Student: The target is the type IV secretory pathway VirD4 components-like protein from Mycobacteroides abscessus: MTSETPDITAGITDLQSAFSVADTLLSNMTGHDRDDSSYWKAIATIPLAGLLYAVSPAGTGAGIAEARRIAGDREDTAGWLAAADTCNQPLLADALRKLIEYNPRQRASVQLIIQSALQ

The starting design is a 69-residue minibinder: MTEEEREEVKDMLRQFADVILILRKINSEPSNRLVPRLKKRLFAFLRRYFDDPEEIKRIIKTAIEEAAQ

Backbone model:
Amino acid sequence: MTSETPDITAGITDLQSAFSVADTLLSNMTGHDRDDSSYWKAIATIPLAGLLYAVSPAGTGAGIAEARRIAGDREDTAGWLAAADTCNQPLLADALRKLIEYNPRQRASVQLIIQSALQ
Amino acid sequence: MTEEEREEVKDMLRQFADVILILRKINSEPSNRLVPRLKKRLFAFLRRYFDDPEEIKRIIKTAIEEAAQ
């Protein structure tokens, strides 16, 4: 009996676990400039944690594939808003909404980092 | 400093303060490590426009205080 690679959101149960997974994904990124990207990585951690929480068993249960789908469509914010609206952790929901409220240049920078962290 | 640069600084300060307040409310091991990183990077960014480190510290402190209201 073999198991599939577990969904990385499967262990998310609270704020701390969501942040730990998000931090791990961002730390594993390659090819990014060390100094120029460190601010955007730090900013991206919160909305990434929120997205992961929203699709985790603590949220909808849709899993990492749904997070990748939402992050992959940078021109359409509807997926991000839906994640925020269904997120039952108010601080993470707030973070998801604030991402959408950033000016387009800042939002694009954060979304690119999140997309890259998710693959 | 141009008007465009002034707007960029305002947007950056607003974004920063909002994120700091959320990170402090989360108060987890990963989130606590991010607070000093954000402060350091914002300080470095503001050095492009301000020469006085004490003024920069005041600007950062004020942005956080205003967001908390």
């Amino acid at each position: 009996m073999t198991s599939e690679t577990p969904d990385i959101t499967a262990g998310i149960t609270d704020l701390q676990s969501a942040f730990s997974v998000a931090d791990t994904l961002l730390s594993n990124m390659t090819g990014h400039d060390r100094d120029d990207s460190s601010y955007w990585k730090a900013i991206a951690t919160i909305p990434l944690a929120g997205l992961l929480y929203a699709v985790s068993p603590a949220g909808t249960g849709a899993g990492i594939a749904e997070a990748r789908r939402i992050a992959g469509d940078r021109e359409d914010t509807a997926g991000w808003l839906a994640a925020a609206d269904t997120c039952n952790q108010p601080l993470l929901a707030d973070a998801l909404r604030k991402l959408i409220e950033y000016n387009p240049r800042q939002r694009a920078s954060v979304q690119l980092i999140i997309q890259s962290a998710l693959q | 400093m141009t008007e465009e640069e002034r707007e960029e600084v305002k947007d950056m300060l607003r974004q920063f303060a909002d994120v700091i307040l959320i990170l402090r409310k989360i108060n987890s091991e990963p989130s606590n490590r991010l607070v000093p990183r954000l402060k350091k990077r914002l300080f470095a960014f503001l050095r492009r426009y301000f020469d006085d480190p004490e003024e920069i510290k005041r600007i950062i402190k004020t942005a956080i205080e205003e967001a908390a209201q």

Where do they meet?

Tutor: Binder helices 1 and 2 cover a mostly helical site. The target offers nonpolar surface at Phe19, Tyr39, Ile43, Ile46 and Leu91, alongside polar residues such as Asp23, Ser38 and Gln106, and a loop bearing Tyr102 and Asn103. All structures and binding changes here come from computation, not measurement.

Student: The first round takes binder arginine 14 to glutamine and leucine 38 to phenylalanine. What happens?

Tutor: The pair is predicted to be deleterious, so the start remains the working design. Arg14 has no stable partner, while Leu38, on helix 2, rests against target Ala42 and Ile43. A ring may crowd that spot, but the variant cannot be placed reliably, and neither replacement is isolated.

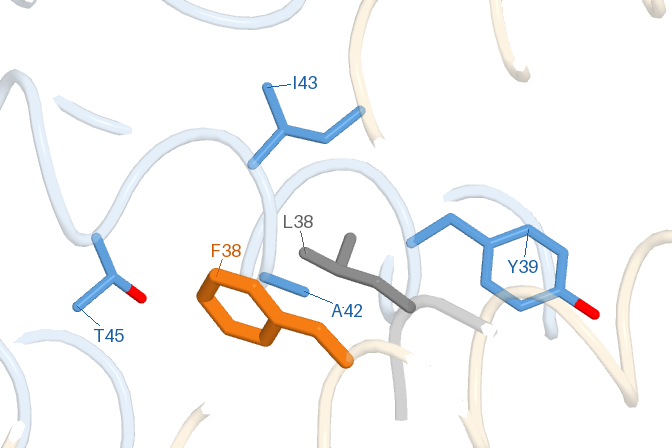
Leucine 38 to phenylalanine, with the old side chain gray, the new one orange, and target Tyr39, Ala42, Ile43 and Thr45 blue. These views use one predicted model apiece and draw its polar contacts as dashes; only those that persist from model to model count as bonds in the text.

Student: What about glutamine 15 to alanine with leucine 34 to isoleucine?

Tutor: That is predicted to be neutral and is not kept. On helix 1, Ala15 still meets target Tyr102 but trades Ile43 for Trp40. Ile34, like the leucine, touches target Phe19 and Thr45, so comparable packing may explain the tie.

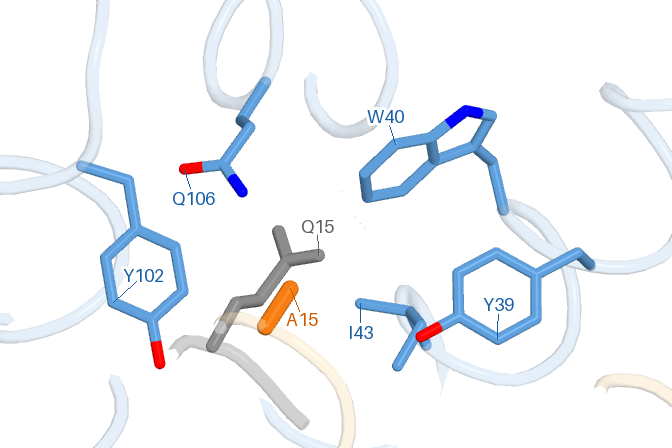
Glutamine 15 to alanine, near target Trp40, Ile43 and Tyr102.

Student: And arginine 41 to glutamate?

Tutor: It is computed to be favorable and enters the working design. At this helix 2 position, both side chains hydrogen-bond to target Ser38 and lie against Tyr39, but glutamate also packs against Ser38. That closer fit may help, though the contacts differ little.

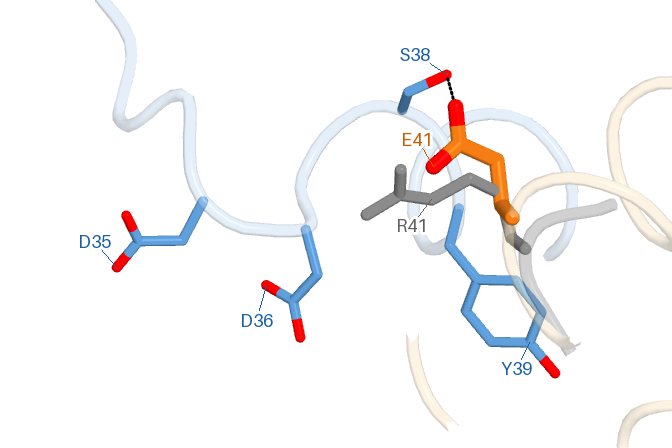
Arginine 41 to glutamate, near target Asp35, Asp36, Ser38 and Tyr39.

Student: How does isoleucine 22 to tryptophan fare?

Tutor: It is predicted to be strongly deleterious, so Ile22 stays. This helix 1 residue nestles against target Ile46 and Ala95. The bulky indole probably cannot fit there, although no dependable model of that complex emerges.

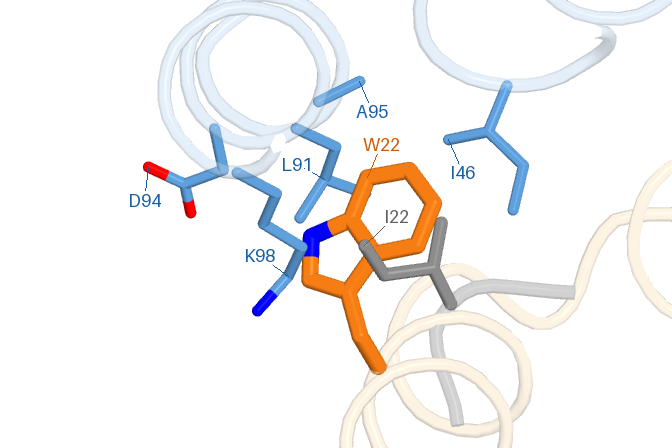
Isoleucine 22 to tryptophan, near target Ile46, Leu91, Ala95 and Lys98.

Student: What of aspartate 11 to asparagine with glutamine 15 to valine?

Tutor: Together they are predicted to be neutral, and neither is adopted. Position 11 loses its hydrogen bond to target Asn103. Val15 gives up target Trp40 and Gln106 but retains Ile43 and Tyr102, suggesting that a compact nonpolar side chain can serve here.

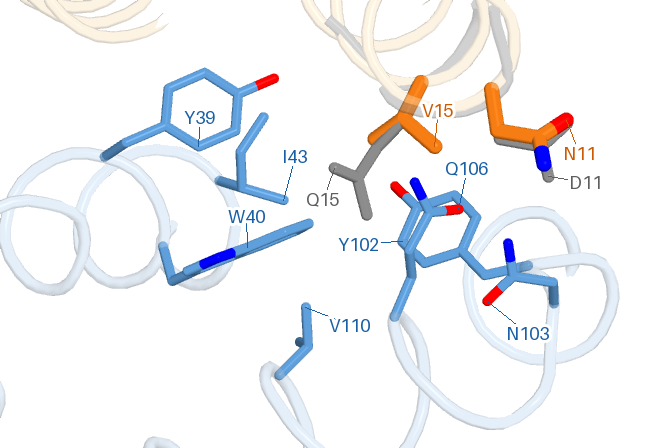
Aspartate 11 to asparagine and glutamine 15 to valine, near target Ile43, Tyr102, Asn103 and Gln106.

Student: The next round takes glutamate 7 to glutamine and proline 30 to glutamine.

Tutor: This is computed to be favorable, and both carry forward. Position 7 has no lasting target contact either way. Pro30, early in helix 2, touches target Phe19; glutamine preserves that and hydrogen-bonds to Asp23, using a donor that proline lacks. Binder Gln15 also gains a hydrogen bond to target Gln106. These bonds may contribute, but the credit belongs to the pair.

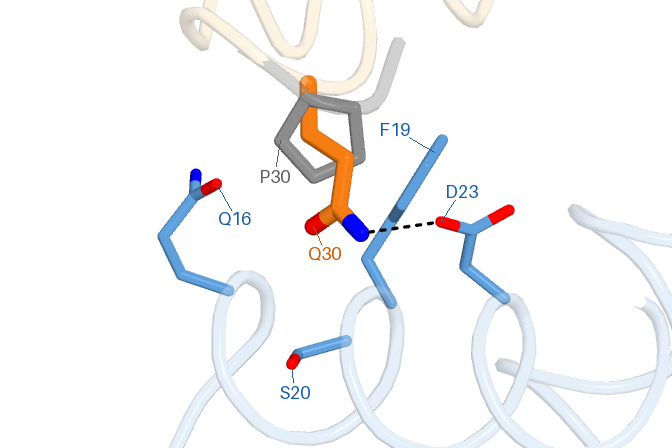
Proline 30 to glutamine, near target Gln16, Phe19, Ser20 and Asp23.

Student: Then glutamine 15 to alanine with glutamine 30 to alanine?

Tutor: The combination is computed to be unfavorable, so both glutamines remain. Ala15 keeps only target Tyr102, losing Ile43 and the Gln106 hydrogen bond. Ala30 keeps target Phe19 but cannot bond to Asp23. A new salt bridge from binder Arg37 to that aspartate apparently does not compensate.

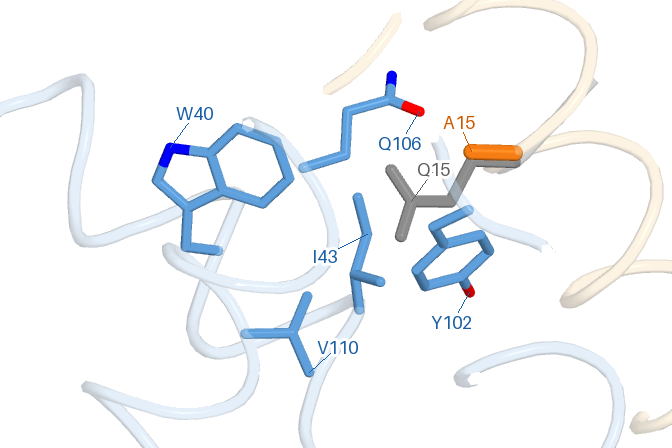
Glutamine 15 to alanine, near target Ile43, Tyr102 and Gln106.

Student: What comes of glutamate 4 to lysine with arginine 48 to lysine?

Tutor: They are predicted to be beneficial and join the working design. Neither lysine holds a target contact, and Arg48 only grazes target Asp36 and Tyr39. Elsewhere, binder Arg37 gains hydrogen bonds to target Ser38, while binder Met12 and Phe16 lose some packing. The contacts give no clear explanation.

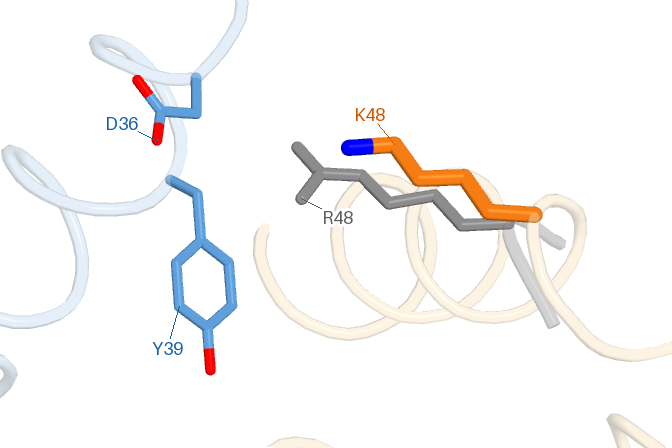
Arginine 48 to lysine, near target Asp36 and Tyr39.

Student: And arginine 37 to glutamine with glutamate 41 to arginine?

Tutor: This round is predicted to be deleterious and is set aside. Gln37 loses the arginine's hydrogen bonds to target Ser38, while Arg41 bonds to that serine and forms a salt bridge with target Asp35. The result agrees with the earlier preference for Glu41, though either replacement could contribute.

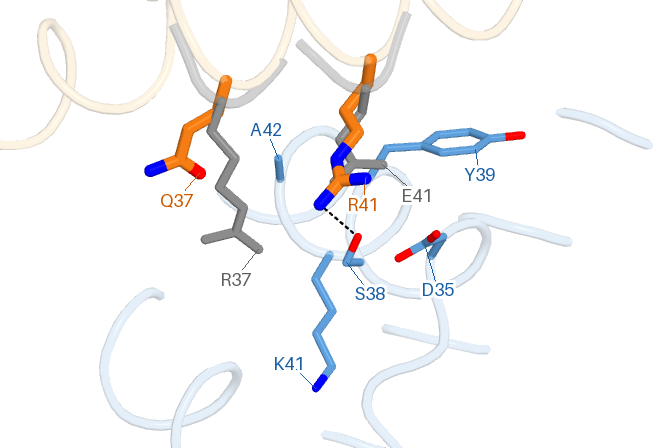
Arginine 37 to glutamine and glutamate 41 to arginine, near target Asp35, Ser38 and Tyr39.

Student: How about aspartate 18 to glutamate with glutamine 30 to alanine?

Tutor: That is computed to be strongly unfavorable, and neither is kept. Asp18, on helix 1, touches target Lys98 and hydrogen-bonds to Tyr102, while Gln30 now lies against target Phe19 and Ser20. Glutamate's extra carbon might misplace the carboxylate, but with two replacements and no trustworthy structure, that is conjecture.

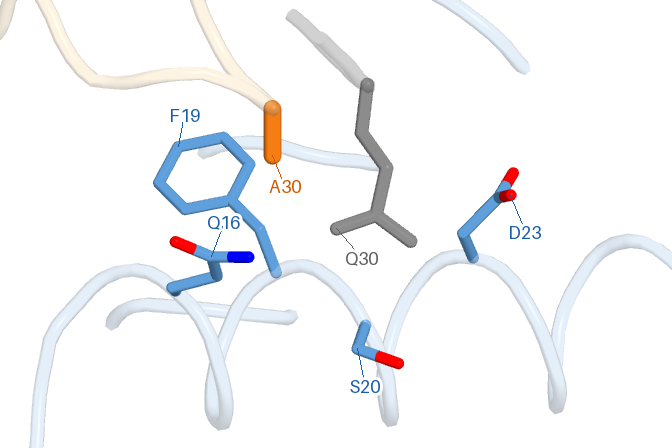
Glutamine 30 to alanine, near target Gln16, Phe19, Ser20 and Asp23.

Student: What does leucine 23 to alanine do?

Tutor: It is predicted to be beneficial, and the working design takes it. Leu23, on helix 1, presses against target Phe19 and Ile46, whereas alanine scarcely reaches Ile46. However, binder Phe16 regains target Tyr39 and Ile43, and binder Met12 regains target Gln106. Less bulk may let the helix settle better, even though binder Leu34 and Arg37 lose contacts.

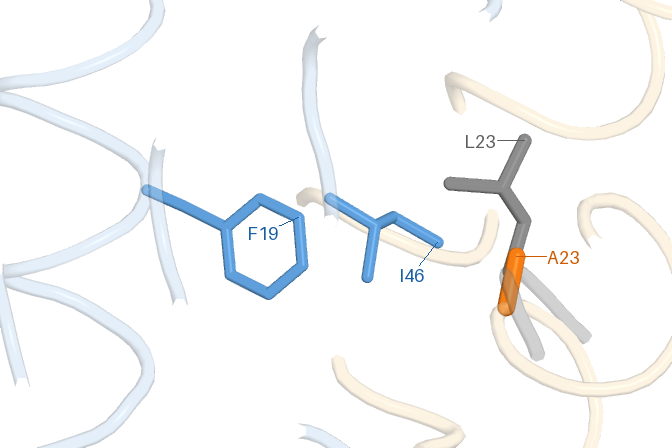
Leucine 23 to alanine, near target Phe19 and Ile46.

Student: And methionine 12 to leucine?

Tutor: The replacement is computed to be unfavorable, so Met12 stays. From helix 1, methionine reaches target Tyr39, Trp40 and Gln106; leucine reaches only Trp40. A long, flexible chain seems to follow this surface better than a shorter, branched one.

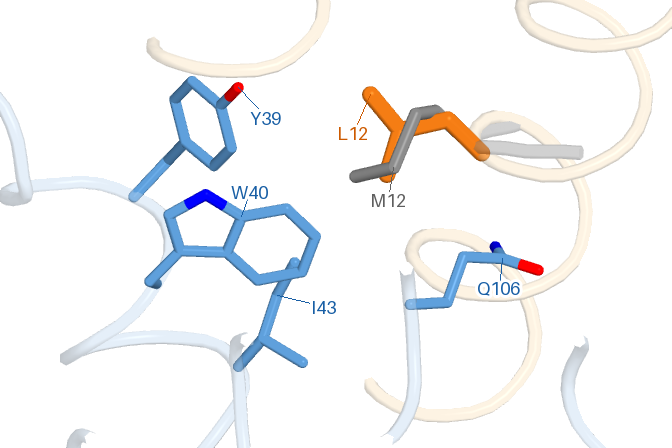
Methionine 12 to leucine, near target Tyr39, Trp40, Ile43 and Gln106.

Student: What about glutamine 15 to glycine?

Tutor: Predicted to be strongly deleterious, it is dropped. Glycine loses target Ile43 and Gln106 and only brushes Tyr102, while binder Asp18 loses its hold on that tyrosine. Since alanine and valine each appear in a neutral pair, the likely problem is having no side chain at all, along with glycine's tendency to loosen helices.

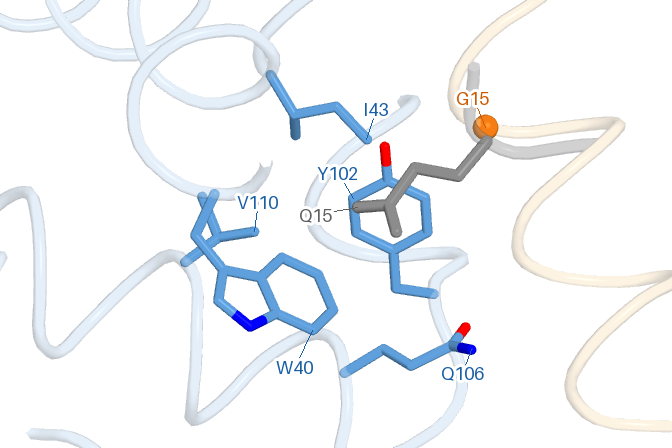
Glutamine 15 to glycine, near target Ile43, Tyr102 and Gln106.

Student: Next is valine 19 to isoleucine with arginine 47 to serine.

Tutor: These are predicted to be neutral, leaving the working design unchanged. Position 19, on helix 1, shifts from target Ile46 to Pro47, plausibly an even exchange of nonpolar contacts. Position 47, on helix 2, has no regular target partner in either form.

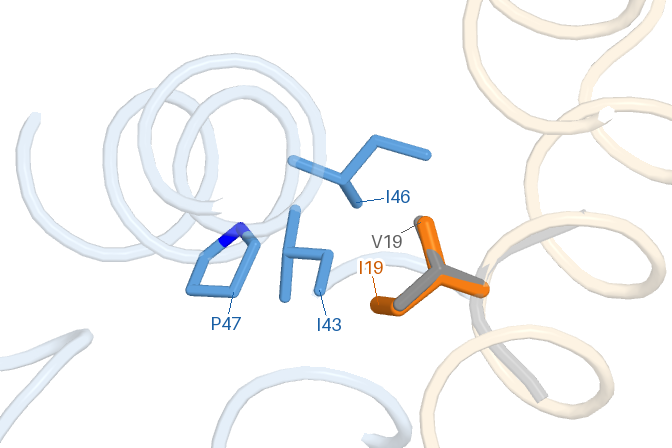
Valine 19 to isoleucine, near target Ile43, Ile46 and Pro47.

Student: How does phenylalanine 16 to asparagine turn out?

Tutor: It is computed to be highly unfavorable, and Phe16 is retained. The ring extends from helix 1 onto target Tyr39 and Ile43, which asparagine hardly reaches. Binder Phe45 also loses that tyrosine. A small polar amide is presumably a poor cover for this hydrophobic patch.

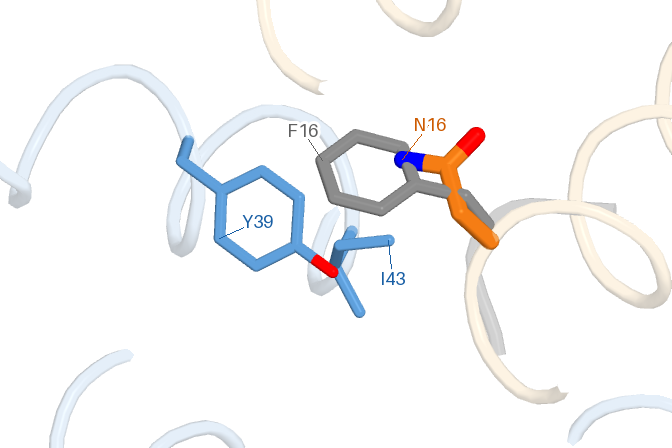
Phenylalanine 16 to asparagine, near target Tyr39 and Ile43.

Student: And valine 19 to isoleucine by itself?

Tutor: Alone it is also predicted to be neutral, so valine remains. The same shift from target Ile46 to Pro47 appears, suggesting room for an extra carbon but no reward for it.

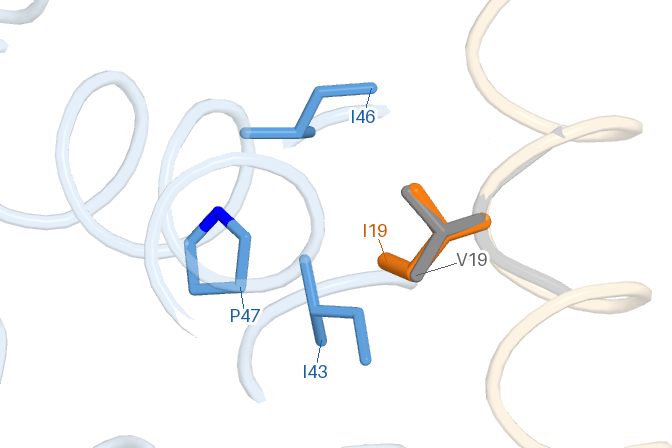
Valine 19 to isoleucine, beside target Ile43, Ile46 and Pro47.

Student: What happens with aspartate 11 to proline and arginine 14 to valine?

Tutor: The pair is predicted to be severely deleterious and is discarded. Pro11 keeps a backbone hydrogen bond to target Gln106 but loses the bond to Asn103, and position 14 loses a faint touch on target Tyr102. Binder Met12 and Phe16 lose packing too. Asn11 also lacks the Asn103 bond in a neutral pair, so proline distorting helix 1 is a likelier cause, though valine may contribute.

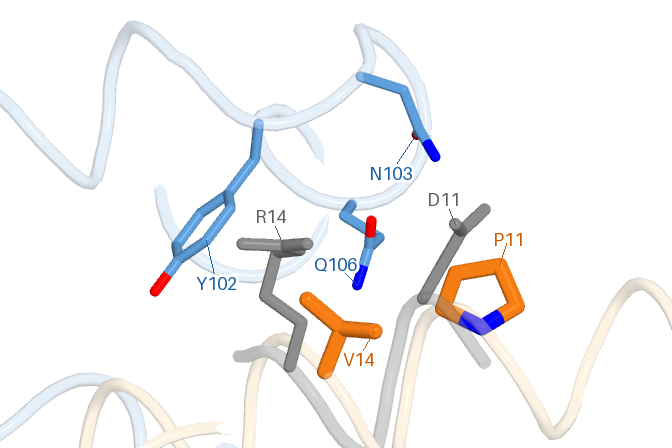
Aspartate 11 to proline and arginine 14 to valine, near target Tyr102, Asn103 and Gln106.

Student: Which design is best overall?

Tutor: The one carrying Lys4, Gln7, Ala23, Gln30, Glu41 and Lys48. It is predicted to bind far better than the start, with a confidently modelled interface: MTEKERQEVKDMLRQFADVILIARKINSEQSNRLVPRLKKELFAFLRKYFDDPEEIKRIIKTAIEEAAQ

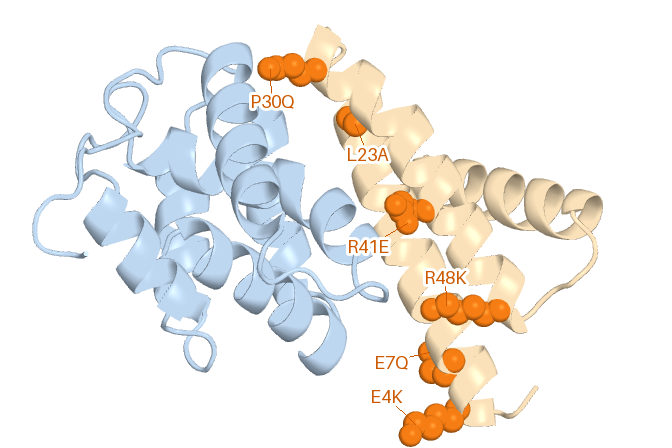
The final complex, with the target pale blue, the binder pale orange, and side chains that differ from the start as orange spheres.

Student: So what does this target want from a binder?

Tutor: On helix 1, the predictions favor a carefully sized hydrophobic face: flexible Met12 and aromatic Phe16 around target Tyr39, valine or isoleucine at 19, Ile22 against target Ile46 and Ala95, and a small alanine at 23. Ile26, never varied, covers target Phe19 and Leu91. Beside them, binder Gln15 and Asp18 supply hydrogen bonds to target Gln106 and Tyr102.

On helix 2, they favor glutamate over arginine at 41, next to target Ser38. Evidence from paired replacements also supports polar Gln30 near target Phe19 and aliphatic side chains at 34 and 38.

They argue against great bulk at binder position 22, leucine at 12, glycine at 15 and a small polar residue at 16. Proline at 11, glutamate at 18 and phenylalanine at 38 are also suspect, though each appears only alongside another replacement.